# A nanobody against a ThiS family protein

The target is a ThiS family protein from Planctomycetia, possibly one domain of a longer chain. The site spans a short helix, neighbouring strands and loops, and the C-terminal tail. All structures and binding outcomes here are a model's predictions, and none comes from an experiment.

Target sequence: MPTVFIPAQLRGLTSGQAQVEVAATTVAEAIAQLDEQFPGIRARLCQGENLIPGLQVSVDDRFTRQGLSARLQAASEVHFLPVIGGG

Starting nanobody, 118 residues: QVQLVESGGGLVQAGGSLRLSCVVSGSTASDYLVGWYRQAPGKQRELVAAILSSGTALYVDSVKGRFTISKDNAKKTVYLQMNSLKPEDTADYFCNLIDLDNPSNSVWGQGTQVTVSS

In silico complex, binder last:
Amino acid sequence: MPTVFIPAQLRGLTSGQAQVEVAATTVAEAIAQLDEQFPGIRARLCQGENLIPGLQVSVDDRFTRQGLSARLQAASEVHFLPVIGGG
Amino acid sequence: QVQLVESGGGLVQAGGSLRLSCVVSGSTASDYLVGWYRQAPGKQRELVAAILSSGTALYVDSVKGRFTISKDNAKKTVYLQMNSLKPEDTADYFCNLIDLDNPSNSVWGQGTQVTVSS
């Protein structure tokens, strides 16, 4: 199962869990699974069908422009990181 | 207070290599992210690679397999090893540090220029 690394600011929603395993094949599905377990977490990660401004997703060792559509494998590691873009 | 100083930029032929250094001075949080960014003329500054305080290294697709980000905690330095350089990698390169427990706190270096000639 993919592992989602929970941003420090959101760990109050996951009862302090820094990592959560989800049965998902895309980032969007991973977020939906997280929100099912921890209601409200999707609203903190997404704005509509995109990640919130200033948040990027990495899958394994890659930041991806596919965002929520990025595919996951069984051993995938997912990070949501507050990286600064072209300002 | 934290300060970042980049070095290692220069002129290099396509296919060549450079190693950039980002020296971090001052006290850092225990949970942080250091990113290398680049800005080409007329373009927006974009993320290239990032390293977490845990040592986890992350890359954008255009540099994956060519660039390696690493850190030396004893020297308080973050490196960007750039191999197989292309003219498209020509840019001003900046490092940035974000406190992950308080991400509104971020610090930029002054930048170092990389020019890749064909």

Residues are numbered sequentially along each chain, without an antibody numbering scheme. At the start, the binder's CDR3 lies against target Q9 and P82, its CDR2 runs along target D61 and F63, and its framework residues Y37 and W108 meet target I84. Each design changes the running best, initially this starting sequence, and is compared with it.

## CDR3 and its surroundings

Binder P103 rests against target Q9 and P82, so what does P103L do? It comes out behind in the prediction. Leucine keeps both neighbours, and binder L100 gains a backbone hydrogen bond to Q9. Contacts do not explain the setback, but proline's rigid ring may help shape the loop.

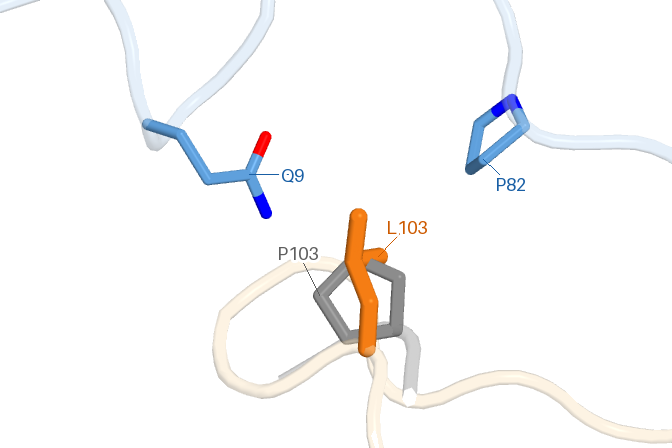
P103L beside target Q9 and P82, with the old side chain gray, the new one orange and target residues blue. Only one of the repeated predictions is pictured each time, with dashes for its possible hydrogen bonds; the text follows the consensus of the predictions, so the two can differ.

What about L58P+N96G+I98S, where binder L58 touches target S58, D61 and F63, N96 grazes I84, and I98 meets P82? This design is less likely to bind, by the model. P58 and G96 keep the old contacts, while S98 hydrogen-bonds to the P82 backbone and touches V83. Binder K64 loses its salt bridge to target D61. Proline may strain the CDR2 strand, but no single change can be blamed.

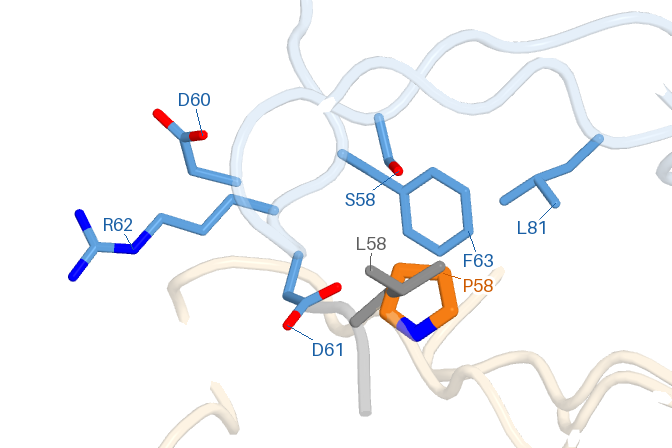
L58P with target S58, D61, F63 and L81.

How does I98F fare, putting an aromatic ring where isoleucine meets target P82? It falls far behind in the prediction. The model cannot place this binder reliably, perhaps because the broad, rigid ring does not fit.

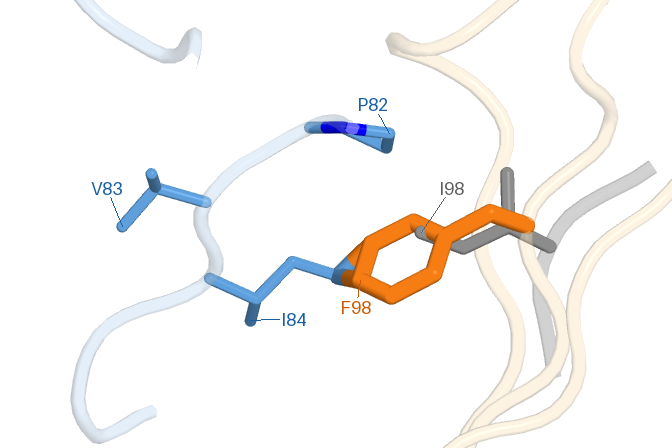
I98F with target P82, V83 and I84.

And I98R, at that same contact with target P82? The change is predicted to stabilize the complex and joins the running best. Arginine still lies against P82 and also hydrogen-bonds to its backbone. A long, flexible chain with a polar tip probably suits a spot offering both a nonpolar ring and a carbonyl oxygen.

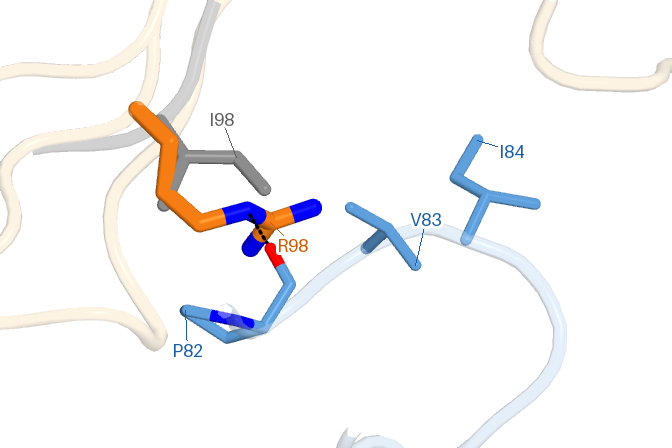
I98R with target P82, V83 and I84.

Binder L100 also leans on target P82, so what follows from L100D? The model finds binding much less likely. Aspartate leaves P82 for target A8, hydrogen-bonding to its backbone. That bond seems a poor trade for nonpolar cover over the proline, especially as a charged group is costly to pull out of water.

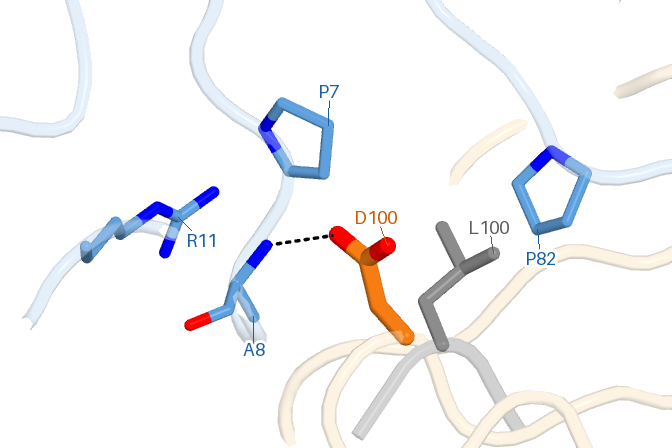
L100D with target P7, A8, R11 and P82.

Binder S106 has no lasting contact with the target, so does S106F matter? It comes out ahead in the prediction and is carried forward. The ring reaches target I84, likely extending the hydrophobic cover that binder Y37 and W108 already provide.

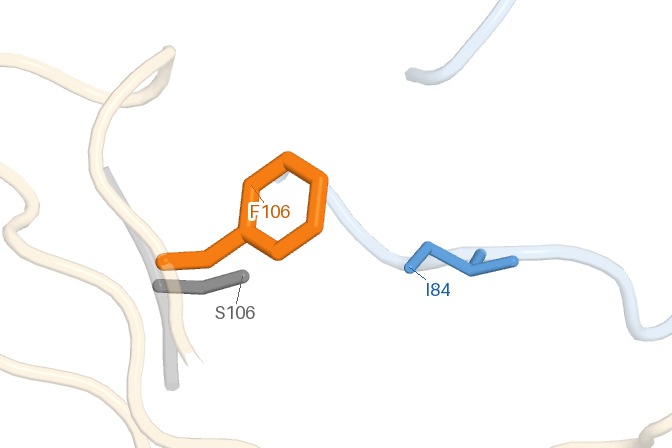
S106F with target I84.

## The CDR2 strand and the CDR3 contacts

Binder Y59 pairs its backbone with those of target D61 and F63, so what does Y59N bring? A predicted destabilization of the complex. The pairing survives, and asparagine adds a hydrogen bond to the backbone of target D61. However, binder K64 loses its salt bridge to that residue, and binder L58 leaves target S58. Tyrosine may help position its neighbours.

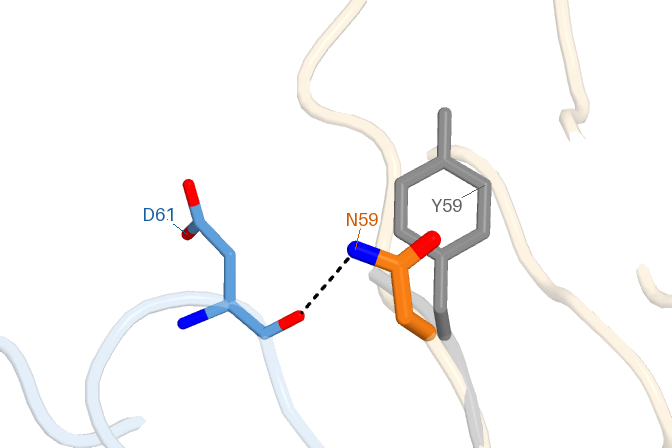
Y59N with target D61.

With F106 in place, what happens under R98I, which replaces the arginine bonded to target P82? Binding becomes far less likely, by the model, and no dependable arrangement emerges. Isoleucine served in the starting design, so the size of the drop suggests that its effect depends on the surrounding residues.

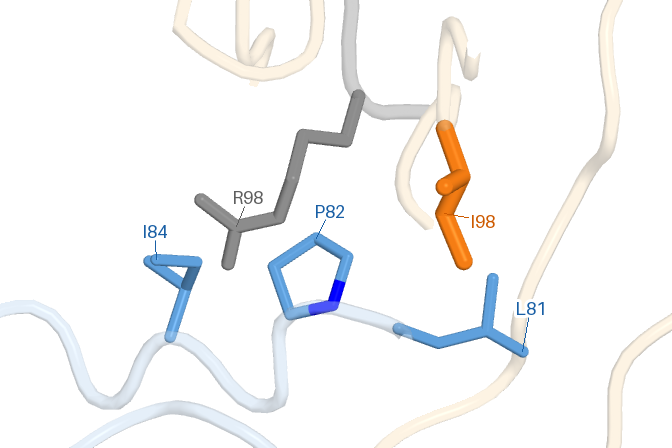
R98I with target L81, P82 and I84.

Where does Y59M+D101N+P103T land? Binder Y59 pairs with target D61 and F63, D101 makes a backbone hydrogen bond to Q9, and P103 touches Q9 and P82. The design lands behind in the prediction. The backbone bonds persist, but T103 misses Q9, and salt bridges vanish between binder D61 and target R62 and between binder K64 and target D61. Any of these losses could contribute.

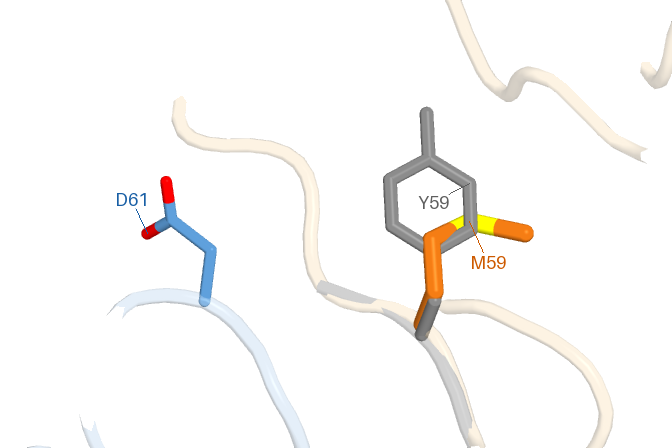
Y59M with target D61.

Binder A57 only brushes target D61, so what should we expect of A57L? It is predicted to destabilize the complex greatly. Leucine still only brushes that residue, while binder K64 eases away from it and binder L52 meets target L81. These shifts hardly explain the result, though the extra bulk may disturb CDR2 itself.

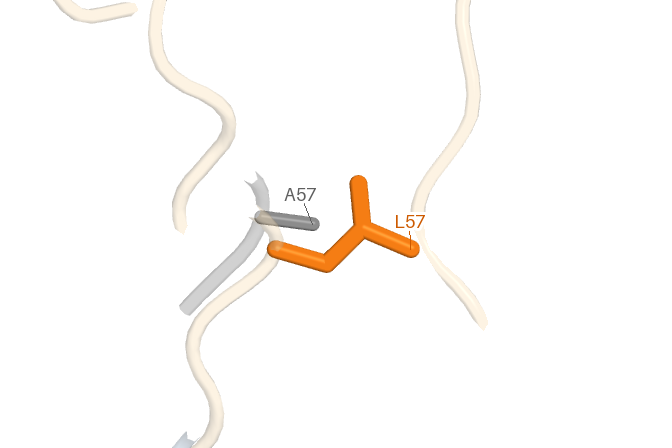
A57L, with no target residue near enough to be drawn.

What does F106E do where the binder's ring covers target I84? The design comes out far behind in the prediction. Glutamate finds no stable partner, and binder Y37 loses its hydrogen bond to the I84 backbone. A charge is probably ill suited to this hydrophobic cluster.

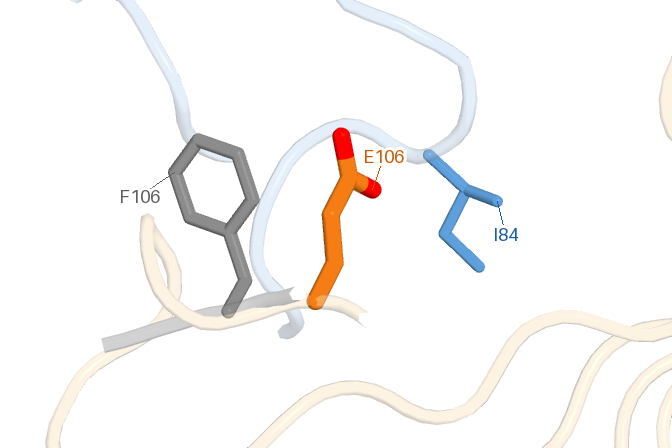
F106E with target I84.

## Across the three CDRs

Binder L33, A50 and F106 touch target L81, F63 and I84 respectively, so how does L33F+A50Y+F106D do? By the model, it is much less likely to bind, and its position on the target is uncertain. D106 echoes the glutamate just tried, and the new rings may crowd the interface, but these effects cannot be separated.

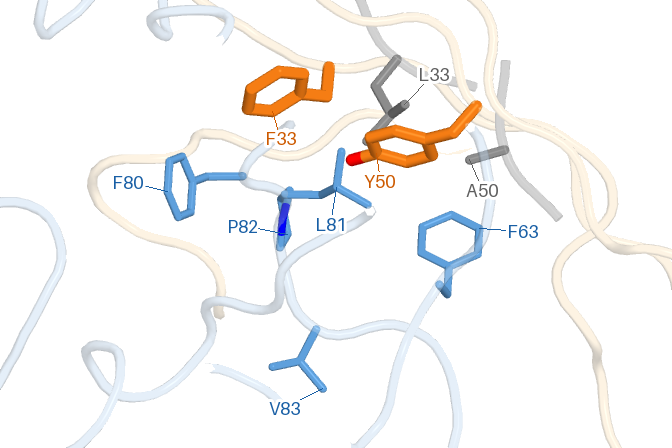
L33F+A50Y with target F63, L81, P82 and V83.

What if P103N puts a polar side chain at the binder's contact with target Q9 and P82? The prediction places it behind the running best. Asparagine hydrogen-bonds to Q9 and stays against P82. Since leucine also fell short, proline's backbone constraint seems to matter more than an added bond.

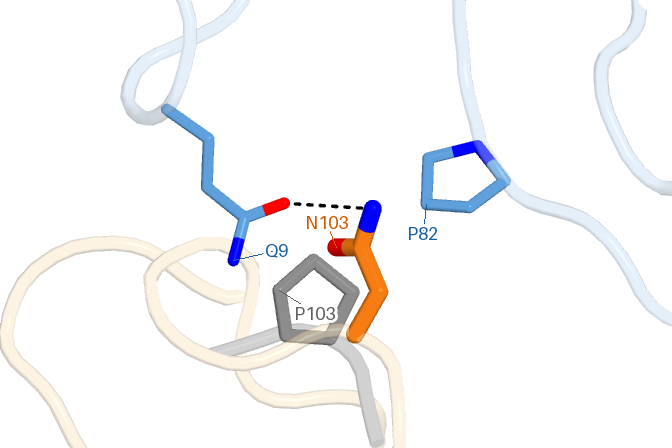
P103N with target Q9 and P82.

How about D31I+L33P+T56A, where binder D31 grazes target A8 and R11, L33 touches L81, and T56 skims H79? A large destabilization is predicted, with no trustworthy placement of the binder. Proline could distort the end of CDR1, though it is not tested alone.

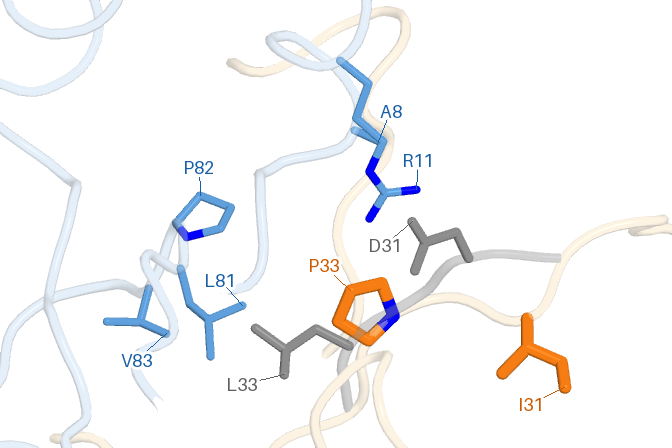
L33P+D31I, laid onto the earlier design's pose, with target A8, R11, L81, P82 and V83.

What comes of D31E+L58F+F106Y? Binder D31 grazes target A8 and R11, L58 touches S58, D61 and F63, and F106 covers I84. This design is more likely to bind, by the model, and becomes the running best. E31 forms a salt bridge with R11, plausibly through its longer reach. F58 extends to target H79 and L81, Y106 stays on I84, and binder L33 slips from L81. The gain belongs to the changes as a group.

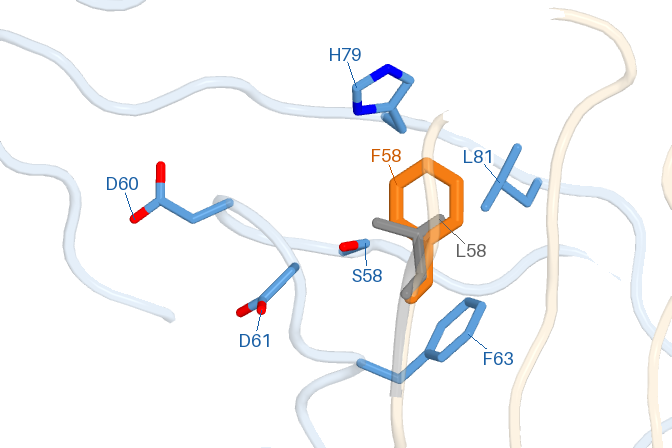
L58F with target S58, D61, F63, H79 and L81.

Binder A50 touches target F63, T56 skims H79 and Y106 covers I84, so what does A50M+T56H+Y106F yield? It comes out about level in the prediction and is not kept. M50 adds target V83, H56 reaches target F5, and F106 holds I84. Meanwhile binder R98 loses its hydrogen bond to P82, and binder P103 leaves that residue. Gains and losses may cancel.

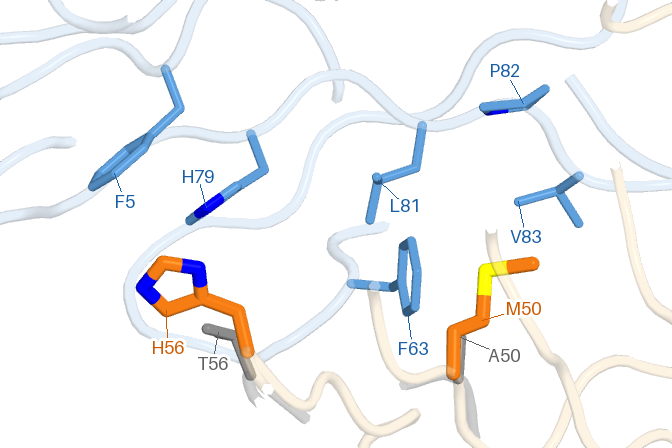
A50M+T56H with target F5, F63, H79 and V83.

Binder F58 spans target S58, D61, F63, H79 and L81, so what is the effect of F58L? Predicted binding is essentially unchanged, and F58 stays. Leucine gives up H79 and L81, but binder L33 returns to L81. The ring therefore seems dispensable, and the earlier gain more likely involves E31, Y106 or both.

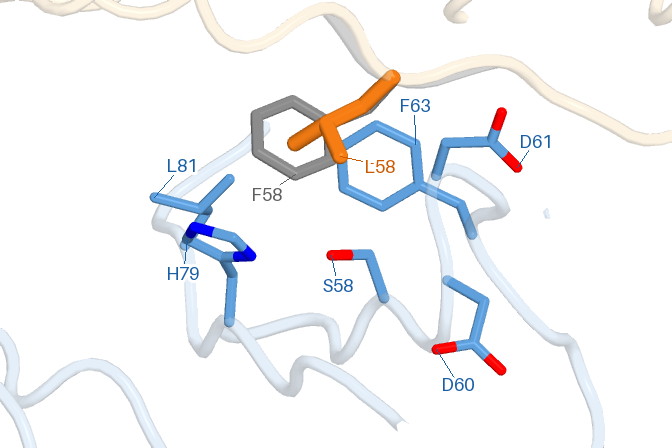
F58L with target S58, D61, F63, H79 and L81.

And L33A+Y59F+R98H? Binder L33 now only brushes target L81, P82 and V83, Y59 pairs with D61 and F63, and R98 bonds to P82. The model rates binding as less likely. A33 has no regular partner, F59 keeps the pairing, and binder L47 leaves target V83. H98 touches P82 and I84 without arginine's hydrogen bond, one possible cause among several.

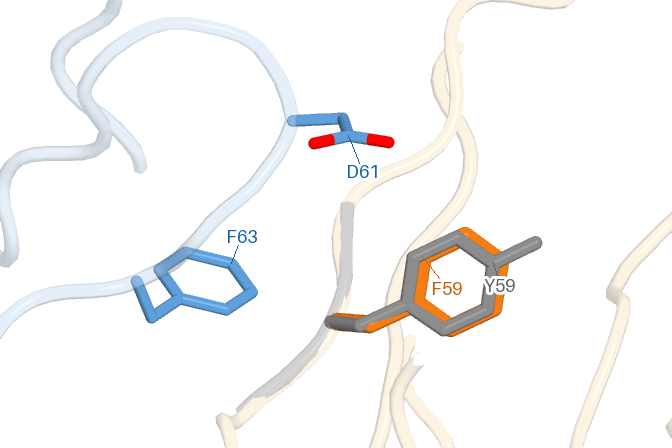
Y59F with target D61 and F63.

## The interface as a whole

The best design overall carries D31E+L58F+I98R+S106Y. It comes out far ahead of the start in the prediction, and the model is confident in its interface.

Final sequence: QVQLVESGGGLVQAGGSLRLSCVVSGSTASEYLVGWYRQAPGKQRELVAAILSSGTAFYVDSVKGRFTISKDNAKKTVYLQMNSLKPEDTADYFCNLRDLDNPSNYVWGQGTQVTVSS

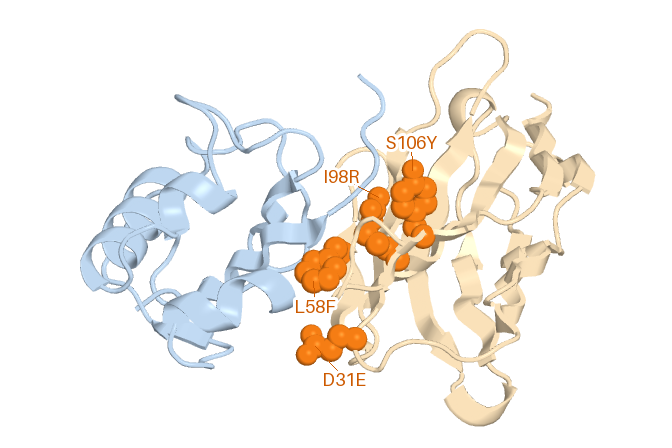
The final complex, with the target pale blue, the binder pale orange and the side chains that differ from the start as orange spheres.

So what does this target want? The predictions favor nonpolar cover over target P82 and I84. Around P82, that means binder L100, a rigid P103, and R98, which combines contact with a backbone hydrogen bond. Around I84, it means phenylalanine or tyrosine at binder 106, alongside Y37 and W108.

Along target D61 and F63, the predictions favor backbone pairing through binder Y59, a small residue at 57, and either leucine or phenylalanine at 58. Binder L47, A50 and V60 also cover F63. At the edges, binder D61 pairs with target R62 and binder E31 with target R11, although neither salt bridge is tested in isolation.

The predictions disfavor acidic side chains at binder 100 and 106, phenylalanine at 98, leucine at 57, and the replacements tried for Y59 and P103. An added hydrogen bond is not enough in itself, as several designs gain one and still fall behind in the model.